The target was an ATP synthase F1 complex delta/epsilon subunit N-terminal domain-containing protein from the Parcubacteria group: MQRELKIVGNQTLTVIVRGRNVEYYNGKAKAVSSTNNKGVFDILPRHTHFISLIQNGITIHKTDASTQDIKFSNAILKVKDDIVEVYIGMERKK

We started from this antibody Fv, its heavy and light chains each numbered sequentially: VH: EVTLKESGPALVKPTQTLTLTCTFSGFSLSTSGIGVGWIRQPPGKALEWLANIYYNDGKDYNPSLKNRLTISKDTSKNQVVLTMTNMDPVDTATYYCARLDMFDFDVWGQGTMVTVSS VL: DIQMTQSPSSLSASVGDRVTITCLASEDILDILAWYQQKPGKAPKLLIYAASNLQSGVPSRFSGSGSGTDYTLTISSLQPEDFATYYCQQGFGFPWTFGGGTKVEIK

All structures here were modelled, and every effect on binding was predicted from those models rather than measured.

The first mutant combined heavy S32I and I34V, and was predicted to impair binding. Heavy Ser32 had rested against target Ile16 and hydrogen-bonded to target Glu23 and Asn26, with a backbone bond to target Arg18, which heavy Ile34 only grazed. The mutant could not be placed reliably on the target, so the cause stayed uncertain. The starting design remained the running best.

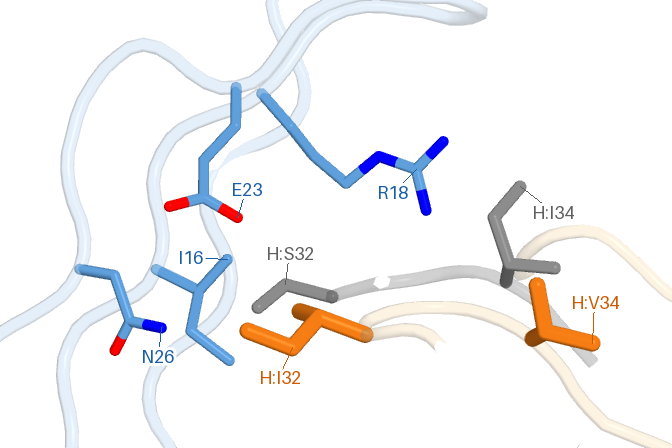
Heavy S32I and I34V, with old side chains in gray, new ones in orange, and target Ile16, Arg18, Glu23 and Asn26 in blue. In every panel, a dashed line is a polar contact in that particular model; the text follows the consensus of the predictions, so the two can differ.

Next came light D31I with F92Y, a pair predicted to improve binding. Light Asp31 had lacked a steady partner, whereas isoleucine lay against target Leu53. Light Tyr92 kept the old ring's contact with target Ile51. Elsewhere, light Ile32 also reached target Ile51, and heavy Phe103 met target Lys78. Fuller coverage of a hydrophobic patch may explain the gain, though neither change was tested alone. Both entered the running best.

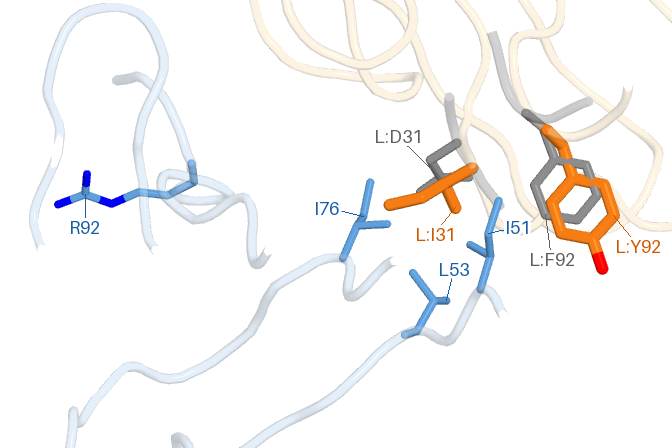
Light D31I and F92Y, with target Ile51, Leu53, Ile76 and Arg92.

Heavy I34W with Y55V was predicted to impair binding severely. Heavy Tyr55 had leaned on target Ile16, while heavy Ile34 had hardly reached target Arg18. Losing the tyrosine ring or fitting in a bulky tryptophan could have been costly, but there was no dependable model to distinguish the two.

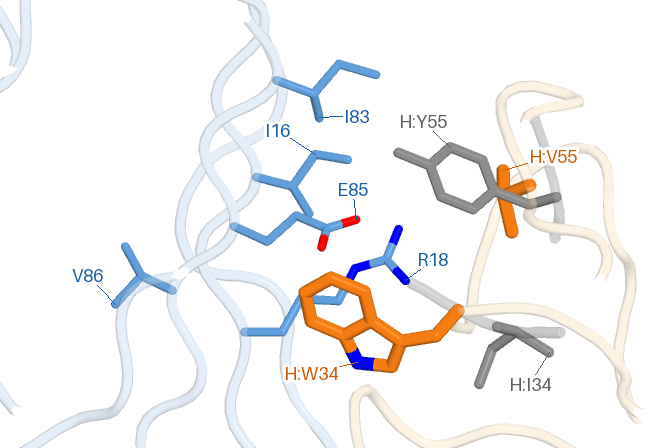
Heavy I34W and Y55V, with target Ile16, Arg18, Ile83 and Glu85.

For heavy K59E with light I31G, the prediction was impaired binding. Heavy Glu59 merely brushed target Lys80, where the original lysine had made no lasting contact. Light Gly31 had no side chain to lay against target Leu53, and light Ile32 lost target Ile51. Although light Leu30 picked up target Leu53, thinner hydrophobic packing was a plausible cause.

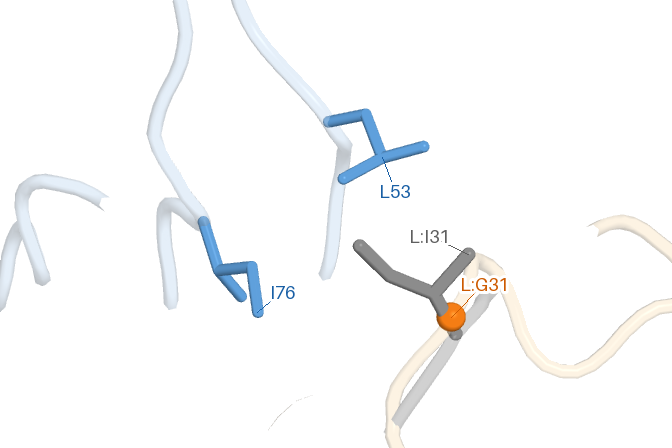
Light I31G, with target Leu53 and Ile76.

Combining heavy I34Y with light N53I was predicted to impair binding greatly. The old contacts were faint: heavy Ile34 with target Arg18, and light Asn53 with target Gly89, Met90 and Glu91. No trustworthy complex emerged, and those contacts did not explain so large a loss.

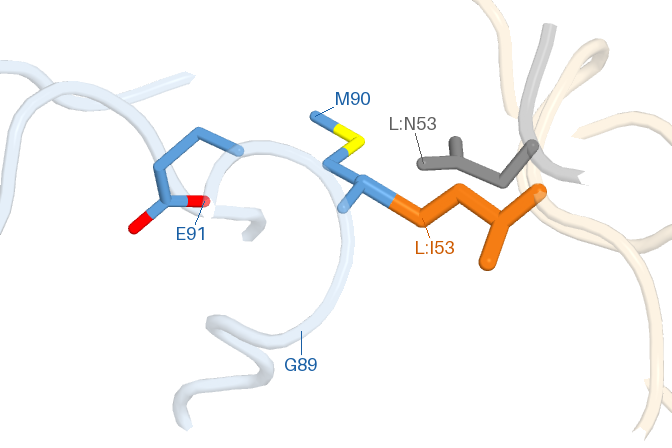
Light N53I, with target Gly89, Met90 and Glu91.

Heavy S32I with I34Y left predicted binding about the same. Heavy Ile32 still touched target Ile16 but gave up the serine's hydrogen bonds to target Arg18 and Glu23. Heavy Tyr34 formed a new one to target Asn21, perhaps in compensation. Tolerance of this tyrosine also cast suspicion on light N53I in the previous mutant. Neither change was kept.

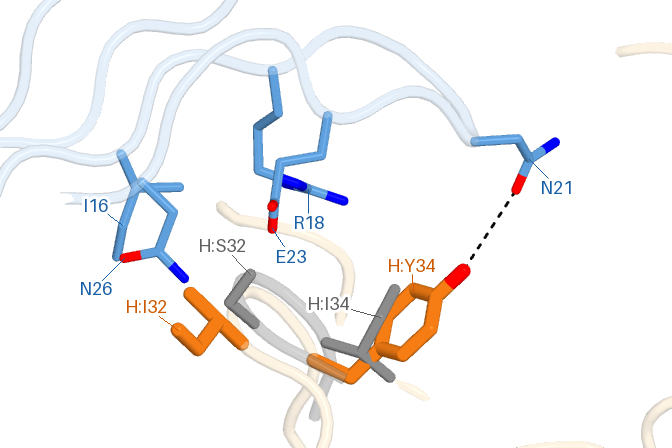
Heavy S32I and I34Y, with target Ile16, Arg18, Asn21 and Glu23.

The mutant carrying heavy G33V and D101P was predicted to improve binding. Heavy Gly33 had only skimmed the surface; valine nestled against target Arg18 and Glu23 and made a backbone hydrogen bond to that arginine. Heavy Pro101 surrendered the aspartate's salt bridges to target Arg18 and Arg20, but gained a backbone bond to the former and stayed against the latter.

Nearby, heavy Met102 exchanged target Glu85 for Arg20 and Met90, while heavy Ser32 let go of target Ile16 and Arg18. Valine and proline both restrict the backbone, so firmer, closer-fitting loops may have outweighed the lost charge pairing. This became the running best.

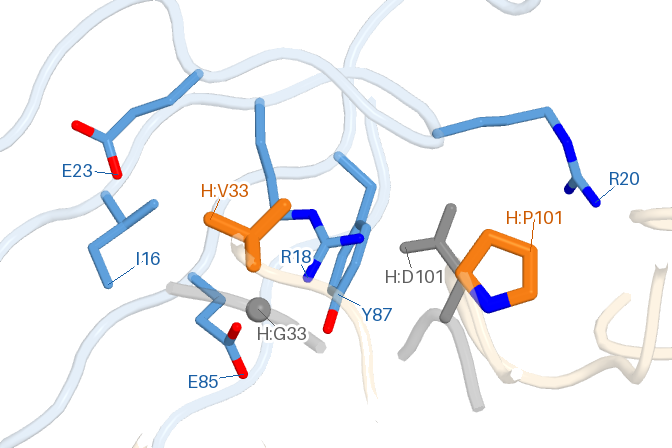
Heavy G33V and D101P, with target Arg18, Arg20, Glu23 and Glu85.

Heavy P101G with light Y49A was predicted to impair binding sharply. Both old rings had pressed against target Arg20, and the proline had also made its backbone bond to target Arg18. The mutant had no reliable placement, but such small replacements probably stripped away the packing around target Arg20.

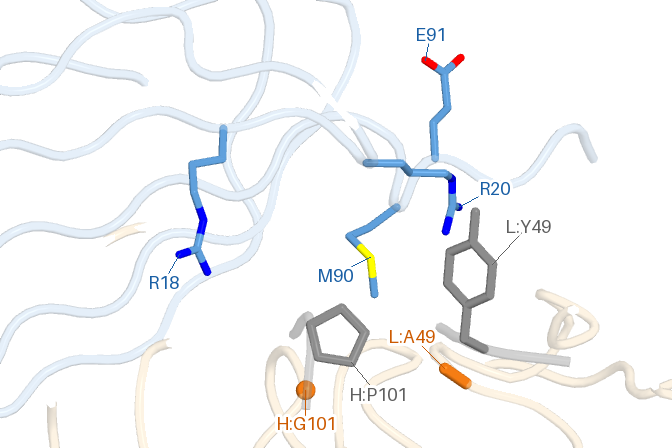
Heavy P101G and light Y49A, with target Arg18, Arg20, Met90 and Glu91.

Together, heavy N56V and F103E were predicted to impair binding. Heavy Val56 firmed up a marginal contact with target Ile83. Heavy Phe103 had covered target Ile76, Lys78 and Tyr87; glutamate formed a salt bridge with the lysine and a hydrogen bond with the tyrosine, but left the isoleucine. Heavy Val33 gained target Ile16, and light Leu30 lost target Leu53. The new polar bonds may have been poor payment for an aromatic ring on a largely nonpolar surface.

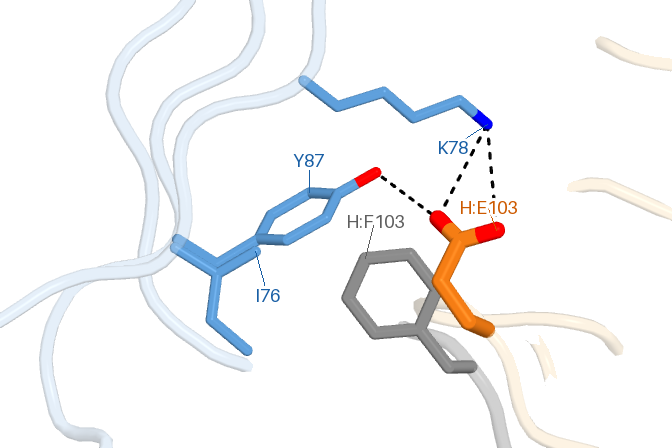
Heavy F103E, with target Ile76, Lys78 and Tyr87.

With heavy D104G and light L54H, predicted binding was badly impaired. Heavy Asp104 had formed a salt bridge with target Arg20, whereas light Leu54 had no consistent contact. That made the missing carboxylate the likelier cause, although the mutant yielded no convincing complex to inspect.

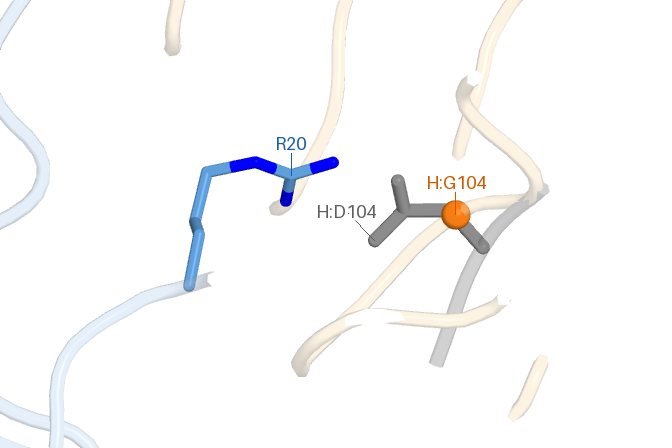
Heavy D104G laid onto the earlier design's pose, with target Arg20.

Heavy P101D with D104E was predicted to impair binding. The restored heavy Asp101 bridged to target Arg18 and Arg20 but lacked the proline's backbone bond. Heavy Glu104 preserved the salt bridge to target Arg20, light Gln55 added a hydrogen bond to it, and heavy Ser32 regained target Ile16. The contacts alone did not explain the loss; a looser loop or the longer acid might have.

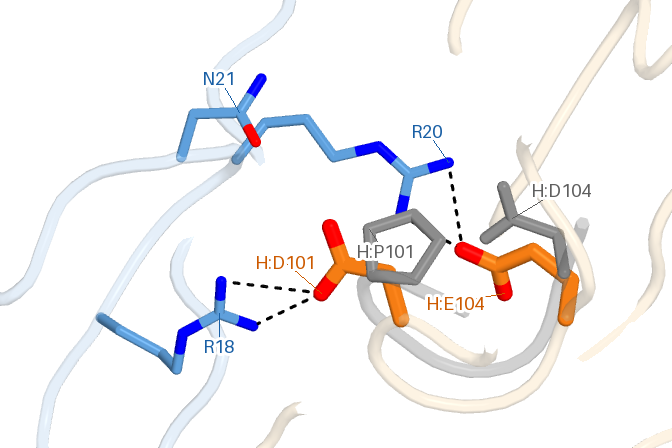
Heavy P101D and D104E, with target Arg18, Arg20 and Asn21.

Then came heavy V33D with light Y49Q, predicted to impair binding greatly. Heavy Val33 had sat against target Arg18 and Glu23, and light Tyr49 against target Arg20. Now the antibody was modelled in a different pose, with heavy Asp33 hydrogen-bonding to target Gln55 and light Gln49 grazing target Leu53. The polar replacements apparently could not sustain the original fit.

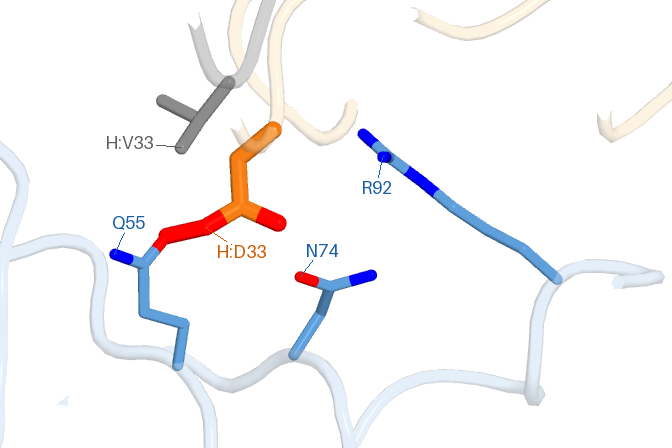
Heavy V33D, with the old binder laid onto the new pose and target Gln55, Asn74 and Arg92 drawn.

Heavy V33E with light I32M was predicted to impair binding severely. Besides removing the valine from target Arg18, this replaced an isoleucine that had spanned target Ile51 and Ile76. An acid at heavy 33 might be repelled by target Glu23, here as in the previous mutant, but without a credible structure that remained a guess.

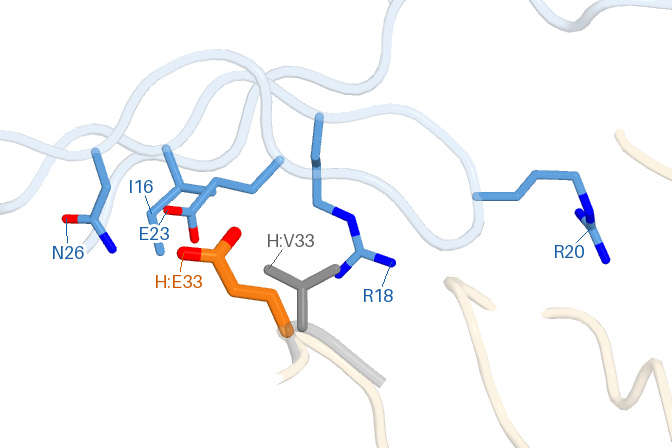
Heavy V33E laid onto the earlier design's pose, with target Ile16, Arg18, Arg20 and Glu23.

Heavy G35S, on its own, was predicted to improve binding. Neither glycine nor serine made steady contact with the target. However, heavy Val33 now reached target Val22, and heavy Tyr55 hydrogen-bonded to target Glu85. The serine presumably acted indirectly, perhaps by settling the neighbouring loops. It joined the running best.

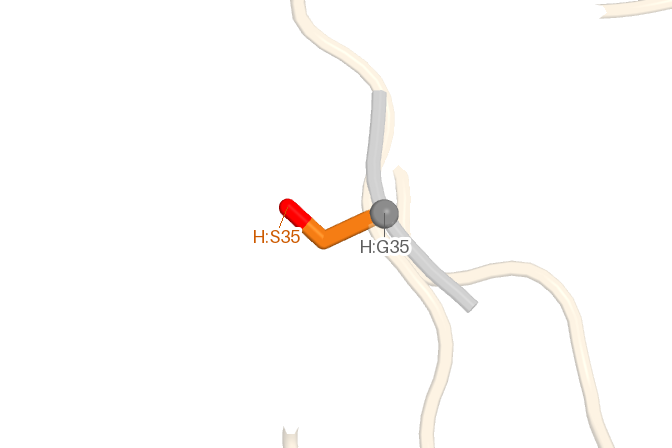
Heavy G35S, with no target residue close enough to be drawn.

Light Y49E, also alone, was predicted to impair binding greatly. Like the tyrosine, the glutamate lay against target Arg20, and it even added a salt bridge. Arginine's flat guanidinium group packs well against aromatic rings, so the broad face may have mattered more than an opposite charge. That reading also fitted the earlier mutants with alanine and glutamine here.

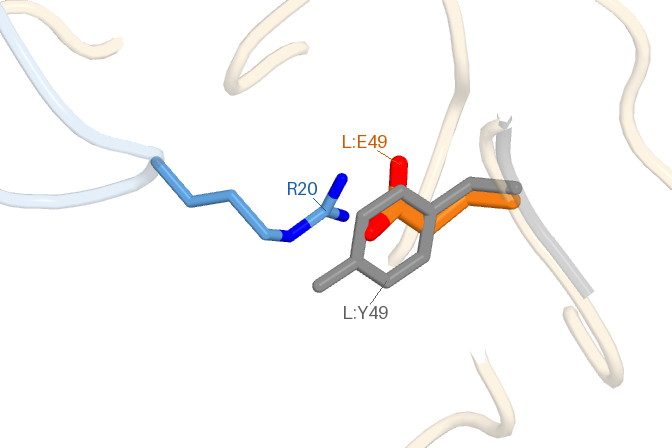
Light Y49E, with target Arg20.

Predicted binding was essentially unchanged by light Y49F with S52F. Light Phe49 held the contact with target Arg20, suggesting that the ring could do without its hydroxyl. Light Phe52 traded the serine's hydrogen bond to the backbone of target Glu91 for packing along target Glu91, Arg92 and Lys93. The pair was not carried forward.

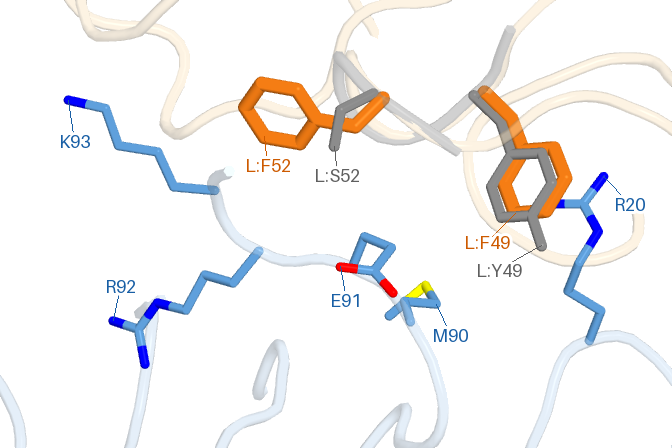
Light Y49F and S52F, with target Arg20, Glu91, Arg92 and Lys93.

Heavy Y55L with light N53E was predicted to impair binding sharply. Heavy Leu55 touched target Arg18 in place of the tyrosine's contacts with target Ile16 and Glu85. Light Glu53 kept the hydrogen bond to the backbone of target Glu91 and packed against it and target Met90, but brought like charges together. Despite gains elsewhere, including a salt bridge from heavy Asp106 to target Arg20, heavy Val33 lost target Arg18 and Asn21. Either the missing ring or the repulsion could have disturbed the fit.

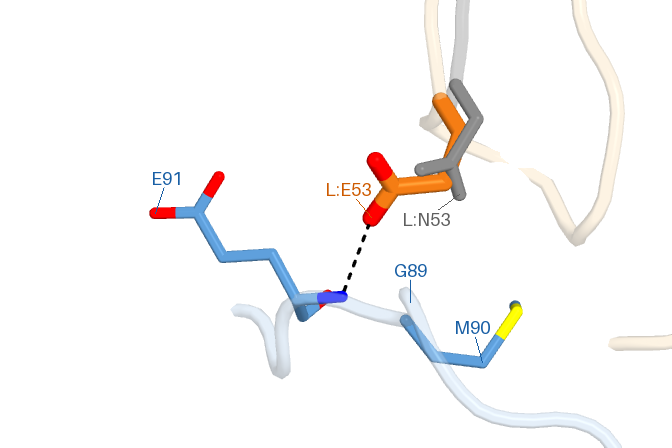
Light N53E, with target Gly89, Met90 and Glu91.

For heavy D104G with light F94I, a large impairment of binding was predicted. Light Phe94 had only brushed target His49, while heavy Asp104 had paired with target Arg20. Neither mutant with glycine at heavy 104 could be placed with confidence, which pointed to that salt bridge without isolating it.

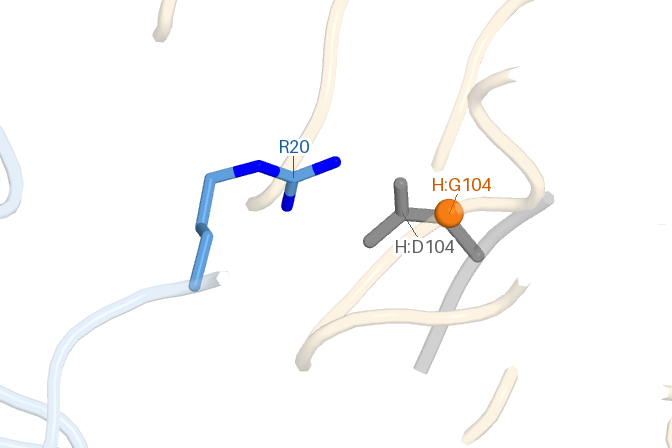
Heavy D104G overlaid on the earlier design's pose, with target Arg20.

The overall best design therefore carried heavy G33V, G35S and D101P with light D31I and F92Y, together predicted to improve binding greatly over the start: VH: EVTLKESGPALVKPTQTLTLTCTFSGFSLSTSVISVGWIRQPPGKALEWLANIYYNDGKDYNPSLKNRLTISKDTSKNQVVLTMTNMDPVDTATYYCARLPMFDFDVWGQGTMVTVSS VL: DIQMTQSPSSLSASVGDRVTITCLASEDILIILAWYQQKPGKAPKLLIYAASNLQSGVPSRFSGSGSGTDYTLTISSLQPEDFATYYCQQGYGFPWTFGGGTKVEIK

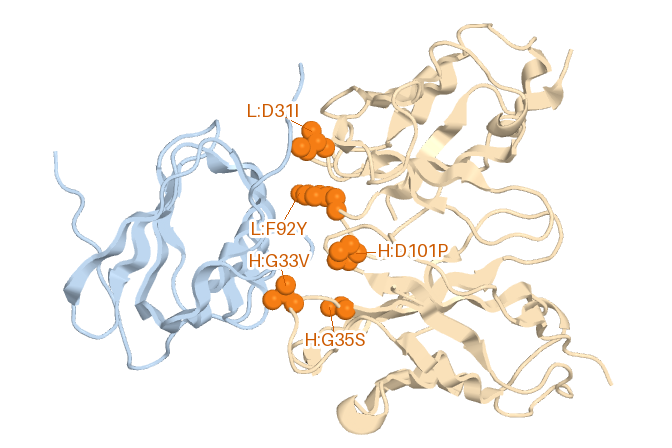
The whole final complex, with the target pale blue, the binder pale orange and side chains that differ from the start as orange spheres.

So what did this target want? Around its Arg18 and Arg20, the predictions favored close packing and backbone hydrogen bonds from heavy Val33 and Pro101, which arrived together, along with aspartate at heavy 104 and an aromatic ring at light 49. Serine at heavy 35 helped without steady contact of its own.

Across target Ile51, Leu53, Ile76, Tyr87 and Met90, they favored hydrophobic and aromatic side chains: light Leu30, Ile31, Ile32 and Tyr92, and heavy Met102 and Phe103. At the edges, the best model kept heavy Tyr55 on target Ile16 and Glu85, heavy Asp60 paired with target Lys80, and the neutral, polar light Ser52 and Asn53 at the backbone of target Glu91.

The predictions went against mutants that cut contact residues down to glycine or alanine, removed the ring at heavy 55, or put acids at heavy 33, 101 or 103 or at light 49 or 53. Of those changes, only light Y49E was tested alone. Even on this arginine- and lysine-rich surface, the predictions favored keeping a well-packed side chain over trading it for another salt bridge.